# Interface mutations in a minibinder against a bacterial DUF4186 protein

## The starting design

The starting design was a 63-residue minibinder that lay with its second and third helices against a bacterial DUF4186 domain-containing protein.

Target sequence: MRNLDDIFKALSKSAFRSKFHLKGKDLDYLRSKSLPVILVHAQDFIAERLAPAVLENDGKQTPFRGHPVFVAQHATACCCRGCLQKWHYIAKGRALTPAEEAYIVAVLERWLLEETKKLP

Starting binder sequence: NEYLDEVERMVRRRYGNGPVFLKLMEFVEELREEGFTPKEILRMFENNLDDLEEMARDEIAAQ

Computed backbone of the complex, before any changes:
Amino acid sequence: MRNLDDIFKALSKSAFRSKFHLKGKDLDYLRSKSLPVILVHAQDFIAERLAPAVLENDGKQTPFRGHPVFVAQHATACCCRGCLQKWHYIAKGRALTPAEEAYIVAVLERWLLEETKKLP
Amino acid sequence: NEYLDEVERMVRRRYGNGPVFLKLMEFVEELREEGFTPKEILRMFENNLDDLEEMARDEIAAQ
């Protein structure tokens, strides 16, 4: 796990990670549900899709669209266990701890807050 | 690489050599720079091509 200022500084240098923005249906969904509700969804997605030591669909990737959390996951490199290890120093090959789940949700929260502040 | 060749064939089959194809090939190079393996990139395109097309079209429209 990393200091959030450090990881966001690192993410800002990545052309790939900087391409992801909230727009269209994903932005509309965030606005209609509110950030607190979206963060509850994030907790559930992380626990279901990333936390297990062995994933039933191990080769399956986080979708690029369909929920604002999915966009945030790609933007912050929280999209798969390989990215969590490379960017967030969270070892793969084991289940996430509750502290690691809370850390990931905090990363997603910060990106979602910053992204919505930039929008007109 | 056989996985990246398959990505190129998949994208070319659907979009020809047009702007979407070119944008998606740029995306492949960015994924390689991120450290995704060729096999991971192929799986990503197999599972998400419609979403990747939409992202490519959005970038083209923003030019």

On binder helix 2, Phe27, Glu30, Leu31 and Glu34 gathered around target Phe16, and Phe36 in the following loop touched target Cys83. On helix 3, Met44, Asn48, Leu52 and Met55 surrounded target Phe64. Acidic side chains from the two helices formed salt bridges with target Arg17, Lys19, Lys23 and Arg65.

All structures and effects on binding described here were computed, and none was measured. Each step applied a mutation to the best design so far and was judged against that design.

## Helix 2 away from the target

The mutation p.Leu22Glu left predicted affinity essentially unchanged and was not kept. Neither leucine nor glutamate at this binder position made lasting contact with the target, which probably explains why the added charge mattered so little.

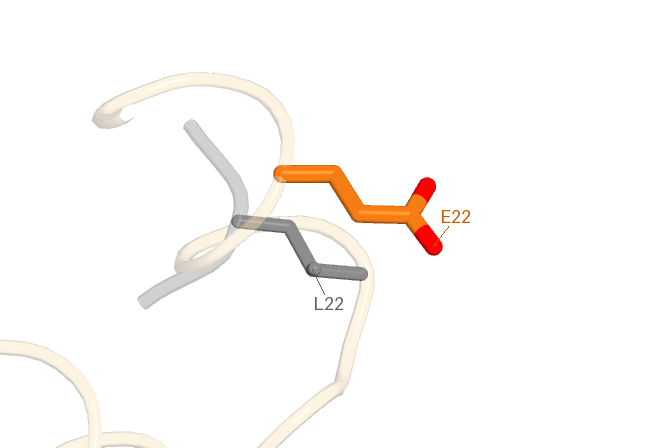
The p.Leu22Glu site is shown with the old side chain in gray and the new one in orange, while target residues, blue in close-ups, are too distant to appear. The close-ups each come from a single predicted structure, whose polar contacts are dashed; the discussion ignores those that don't recur across predictions.

## Helix 3 and the surface around target Phe64

With p.Asp51Tyr, the design came out ahead in the prediction. Binder Asp51 had rested against target Arg65, whereas tyrosine also reached target Phe20 and Phe64. Nearby, binder Met55 exchanged its contact with target Phe64 for one with Lys19. An uncharged residue may have suited this aromatic patch better than a carboxylate, which is costly to shield from water. Tyr51 was carried forward.

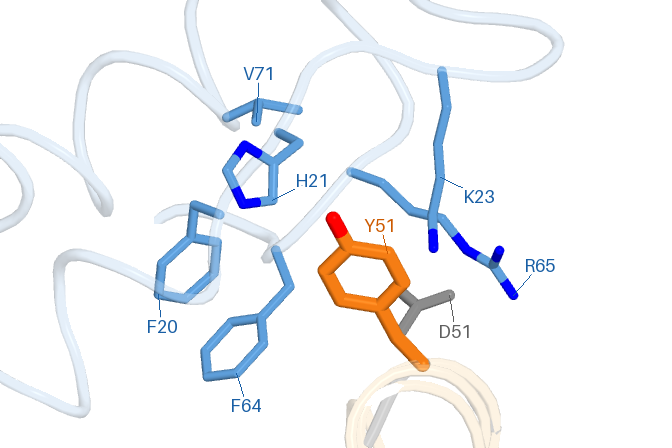
For p.Asp51Tyr, the old binder is laid onto the new pose beside target Phe20, His21, Phe64 and Arg65.

Predicted affinity was far lower after p.Arg43His, which was discarded. In the best design so far, binder Arg43 lay against Gln61 in a target loop, but the histidine variant could not be placed reliably on the target. A short, rigid ring may have been unable to follow the loop as the flexible arginine did.

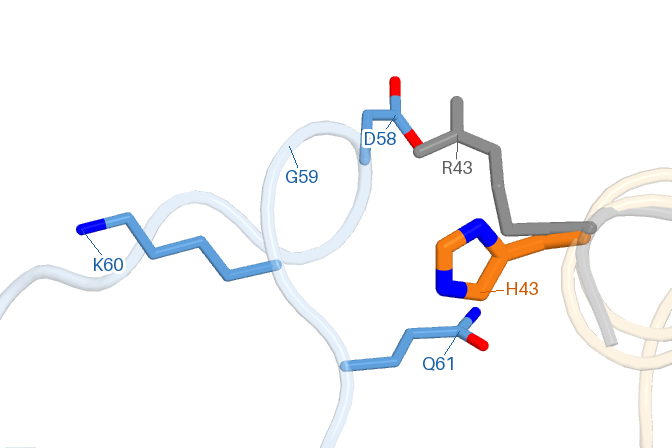
The p.Arg43His variant is laid onto the earlier pose near target Gly59, Lys60 and Gln61.

At the same position, p.Arg43Gln came out level in the prediction, so arginine stayed. Glutamine only grazed target Gly59 and Gln61, and binder Glu34 lost a hydrogen bond to target Trp87. The positive charge therefore seemed dispensable, provided that the side chain remained flexible and polar.

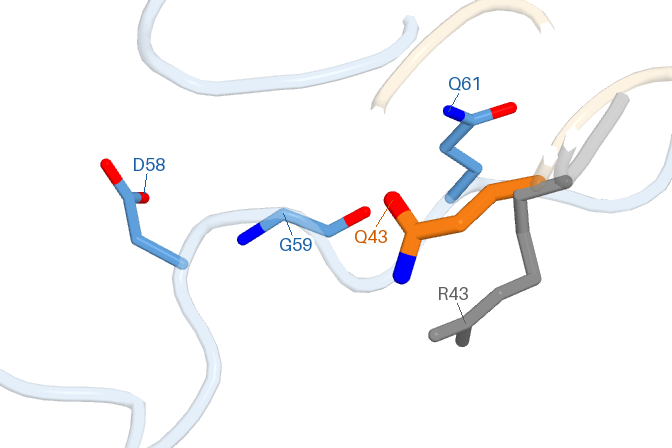
The p.Arg43Gln site is shown with target Asp58, Gly59 and Gln61.

The step p.Asn48Leu fell far behind in the prediction and was dropped. Binder Asn48 had both touched target Phe64 and hydrogen-bonded to its backbone, and with leucine no dependable arrangement of the complex emerged. Leucine is similar in size but has no amide, so it may have left a target backbone group without a partner.

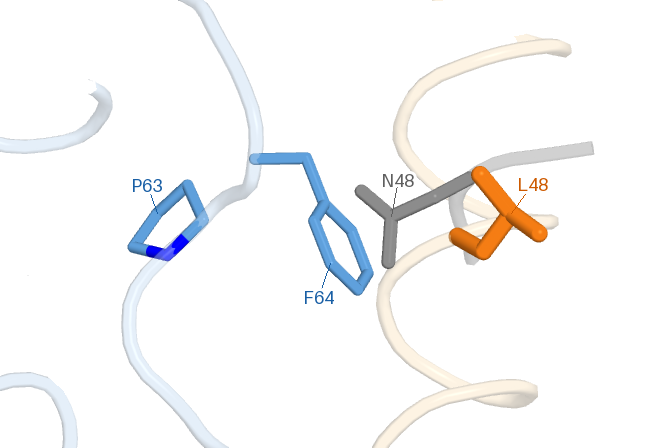
Target Pro63 and Phe64 are drawn beside p.Asn48Leu.

Further along helix 3, p.Met55Tyr lowered predicted affinity and was not retained. Binder Met55 had lain against target Lys19 and Phe20. Tyrosine touched and hydrogen-bonded to Lys19 but gave up Phe20. Elsewhere in the binder, Phe27 shifted from target Lys19 to Phe16, Tyr51 lost target Phe20, and Glu59 lost its salt bridge to target Lys19. The new hydrogen bond apparently did not repay the disturbance caused by the bulky ring.

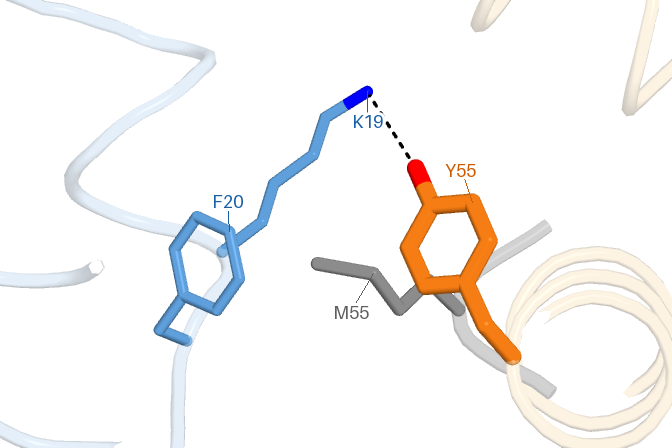
The p.Met55Tyr site is shown with target Lys19 and Phe20.

For p.Asn48Met, predicted affinity was far lower, and binder Asn48 remained. The variant had no trustworthy position on the target. Because flexible methionine fared like branched leucine, the missing hydrogen bond to the backbone of target Phe64 seemed a likelier cause than side-chain shape.

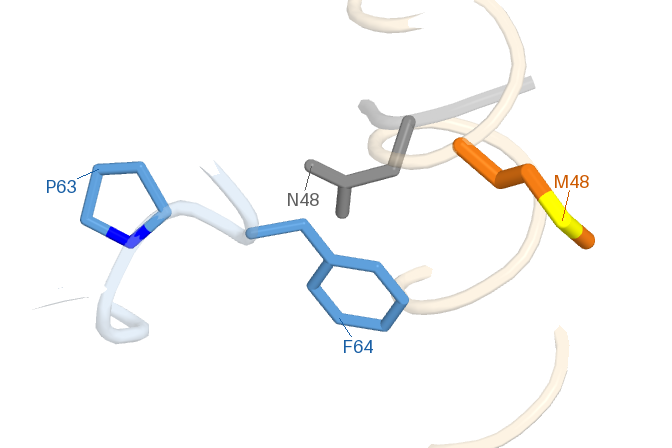
The p.Asn48Met variant is overlaid on the earlier pose next to target Pro63 and Phe64.

## Around target Phe16 and Lys19

On helix 2, p.Leu31Ile raised predicted affinity. Both isomers touched target Phe16, so the changes in contacts lay elsewhere. Binder Met44 reached target Phe16, binder Tyr51 gained a hydrogen bond to the backbone of target His21, and binder Glu34 lost its bond to target Trp87. Moving the side-chain branch may have subtly improved the fit around Phe16. Ile31 joined Tyr51 in the best design so far.

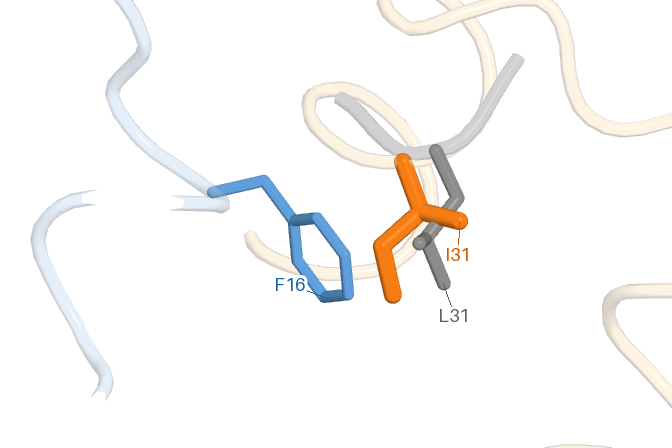
Target Phe16 is drawn beside p.Leu31Ile.

The neighboring mutation p.Glu30Tyr came out behind in the prediction and was set aside. Binder Glu30 had touched target Ala15 and formed a salt bridge with target Lys19. Tyrosine touched both but offered no charge. Although binder Glu34 regained target Trp87, binder Phe36, Tyr51 and Met55 lost contacts with target Phe16, His21 and Phe20, respectively. The lysine was probably better served by a carboxylate than by a ring.

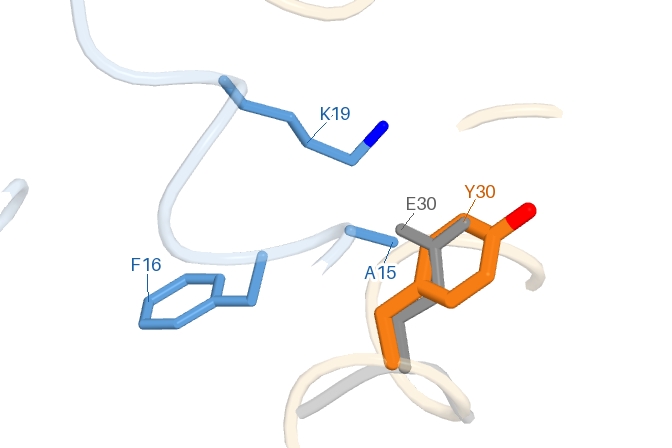
The p.Glu30Tyr site is shown with target Ala15, Phe16 and Lys19.

Predicted affinity was lower with p.Glu59Arg, near the end of helix 3, and glutamate was retained. The salt bridge from binder Glu59 to target Lys19 gave way to a positive charge close to that lysine. Trading attraction for repulsion was the likely cause, and a restored hydrogen bond between binder Glu34 and target Trp87 did not compensate.

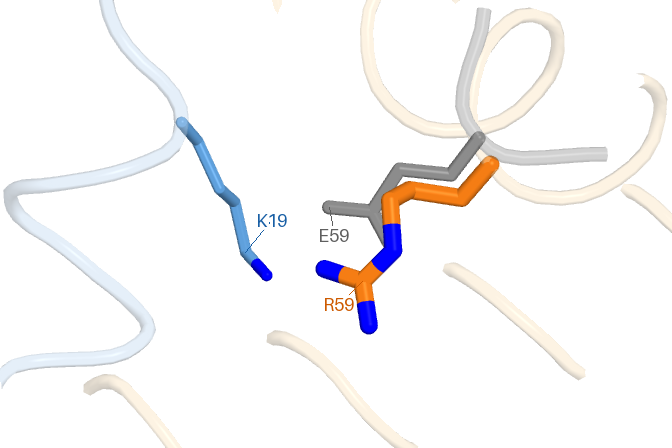
Target Lys19 appears next to p.Glu59Arg.

## The edge near target Cys83 and Lys86

In the binder loop, p.Phe36Ile made no appreciable difference to predicted affinity and was not adopted. Phenylalanine had touched target Phe16 and Cys83, while isoleucine kept only Cys83. Binder Glu33 and Glu40 gained backbone hydrogen bonds to target Lys86 and Gln61, respectively, and binder Glu34 settled against target Trp87. Meanwhile, binder Met44 lost target Phe16, and binder Tyr51 lost target Phe20 and His21. These gains and losses may have balanced.

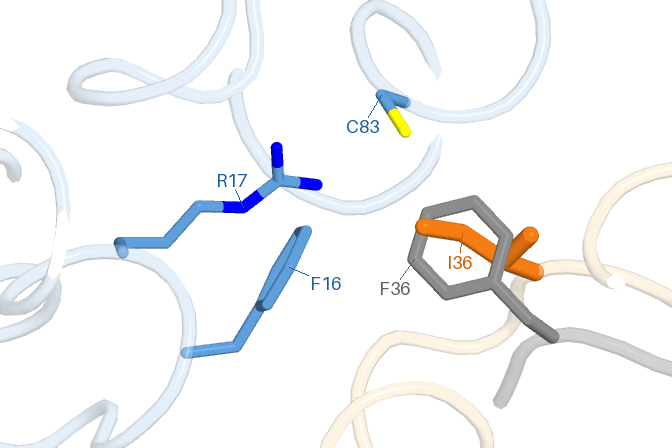
The p.Phe36Ile site is shown with target Phe16, Arg17 and Cys83.

The design with p.Glu33Ala roughly tied in the prediction, leaving the best design so far as it was. Glutamate and alanine at this helix 2 position each only brushed target Lys86, and no other contacts changed. This acidic side chain appeared to contribute little.

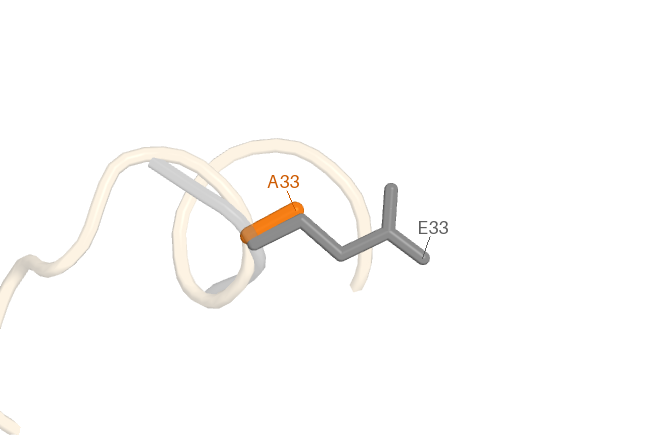
The p.Glu33Ala site is shown with no target residue near enough to draw.

## Side chains facing target Phe16 and Phe64

The helix 3 mutation p.Met44Ile came out behind in the prediction and was rejected. Binder Met44 had spanned target Phe16 and Phe64, but isoleucine reached only Phe64. The hydrogen bonds from binder Asn48 and Tyr51 to the target backbone also disappeared. A shorter side chain that branches near the backbone probably fitted less well between the rings.

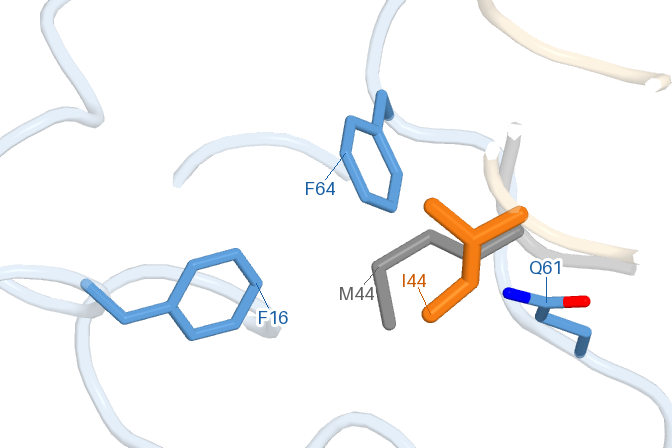
Target Phe16, Gln61 and Phe64 are drawn around p.Met44Ile.

After p.Glu34Met on helix 2, predicted affinity was far lower, so glutamate stayed. Binder Glu34 had hydrogen-bonded to target Ser14, paired with Arg17, leaned on Phe16 and made a backbone hydrogen bond with Lys86. The variant yielded no credible bound structure. Methionine could offer nonpolar contact, but presumably nothing to replace the carboxylate's bonds to the serine and arginine.

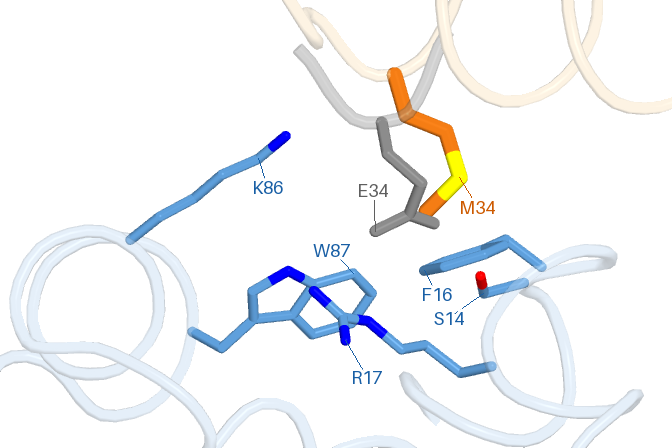
The p.Glu34Met variant is laid onto the earlier pose among target Ser14, Phe16, Arg17, Lys86 and Trp87.

When p.Asn48Leu was repeated, now alongside binder Ile31, it again came out far behind in the prediction and was dropped. The placement of the binder was once more uncertain. The apparent need for a hydrogen bond to the backbone of target Phe64 had thus survived the change in helix 2.

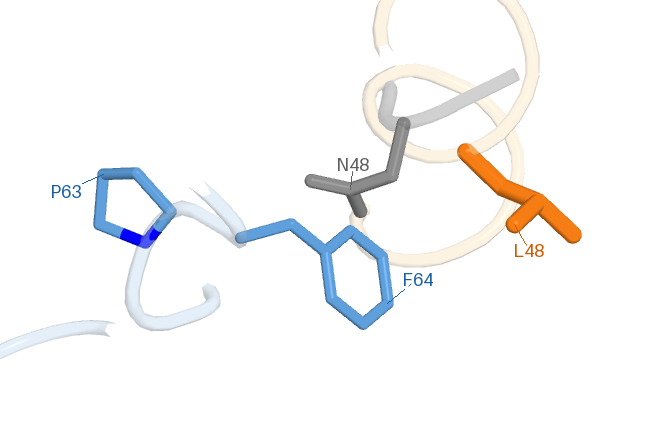
The p.Asn48Leu site is shown with target Pro63 and Phe64.

The step p.Ile31Met gave about the same predicted affinity, and isoleucine was kept. Methionine still touched target Phe16, while binder Glu34 and Asn47 gained hydrogen bonds to target Trp87 and Gln61, respectively. The contacts that had arrived with Ile31, from binder Met44 to target Phe16 and from binder Tyr51 to target His21, were lost. Those contacts alone therefore did not explain isoleucine's advantage over leucine.

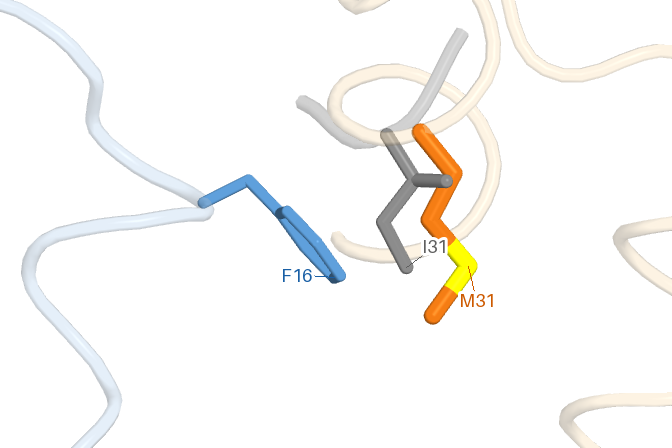
Target Phe16 appears beside p.Ile31Met.

With p.Glu34Trp, the design fell far behind in the prediction and was discarded. No reliable complex was obtained. Like methionine, tryptophan could not form the salt bridge to target Arg17, and its bulk may also have crowded the site. Similar outcomes from such different side chains pointed to the lost carboxylate.

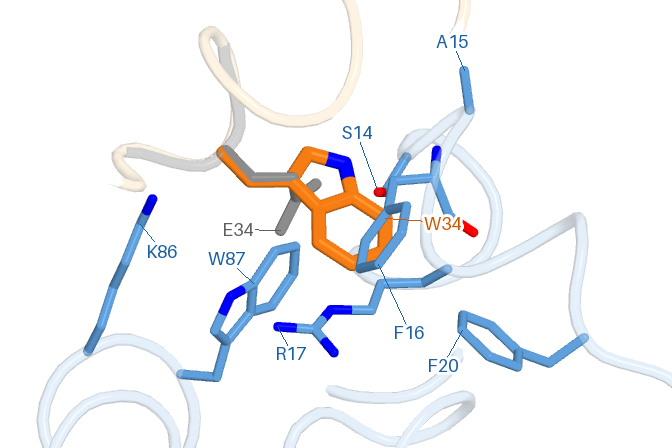
The p.Glu34Trp variant is overlaid on the earlier pose with target residues including Ser14, Phe16, Arg17 and Trp87.

The mutation p.Met44Leu lowered predicted affinity, and binder Met44 remained. Like isoleucine, leucine kept target Phe64 and lost Phe16, this time with no changes elsewhere. That suggested a preference for methionine's long, unbranched shape. The Phe16 contact may not have been the whole reason, since it had vanished in other steps at no net cost.

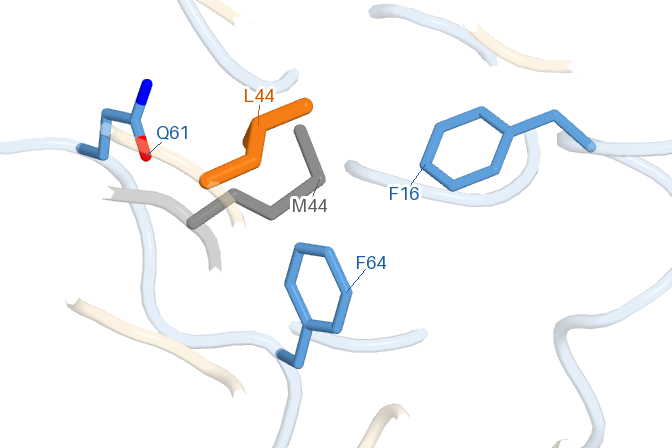
The p.Met44Leu site is shown with target Phe16, Gln61 and Phe64.

Predicted affinity was far higher with p.Tyr51Ala, which was kept. Alanine still touched target Phe64 and Arg65 but gave up tyrosine's contact with Phe20 and its hydrogen bond to the His21 backbone. Binder Met55 returned to target Phe64, and binder Glu34 regained its hydrogen bond to target Trp87. A small, helix-favoring residue may have let its neighbors settle more closely. Tyrosine's earlier advantage could then have come from removing aspartate more than from adding a ring.

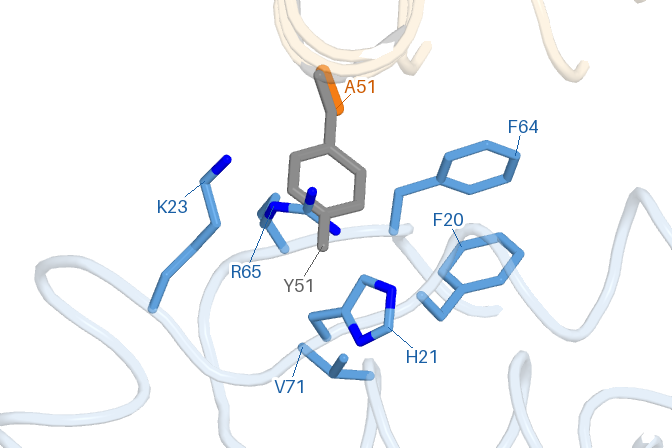
Target Phe20, His21, Phe64 and Arg65 are among the residues drawn around p.Tyr51Ala.

## The interface as a whole

The best design overall carried p.Leu31Ile/p.Asp51Ala relative to the start. It came out far ahead of the starting design in the prediction, and its interface was modelled with confidence.

Final binder sequence: NEYLDEVERMVRRRYGNGPVFLKLMEFVEEIREEGFTPKEILRMFENNLDALEEMARDEIAAQ

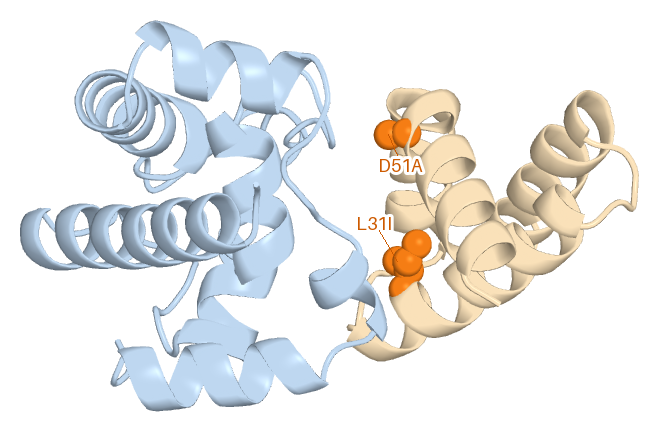
The final complex is shown with the target in pale blue, the binder in pale orange and the side chains that differ from the start as orange spheres.

The predictions favored a binder that covered target Phe16 and Phe64 with well-fitted nonpolar side chains: methionine at binder positions 44 and 55, isoleucine or methionine at 31, and a small alanine at 51. Beside this core, they depended heavily on binder Glu34, facing target Ser14 and Arg17, and on binder Asn48, bonded to the backbone of target Phe64. They also favored acidic residues at binder positions 30 and 59, opposite target Lys19, and a flexible polar residue, arginine or glutamine, at 43. Binder positions 22, 33 and 36 each tolerated the one substitution tried.

The predictions disfavored hydrophobic replacements at binder positions 34 and 48, histidine at 43, branched side chains at 44, tyrosine at 30 or 55, and a positive charge at 59. At position 51, they preferred a small, uncharged side chain even to a ring that reached more of the target.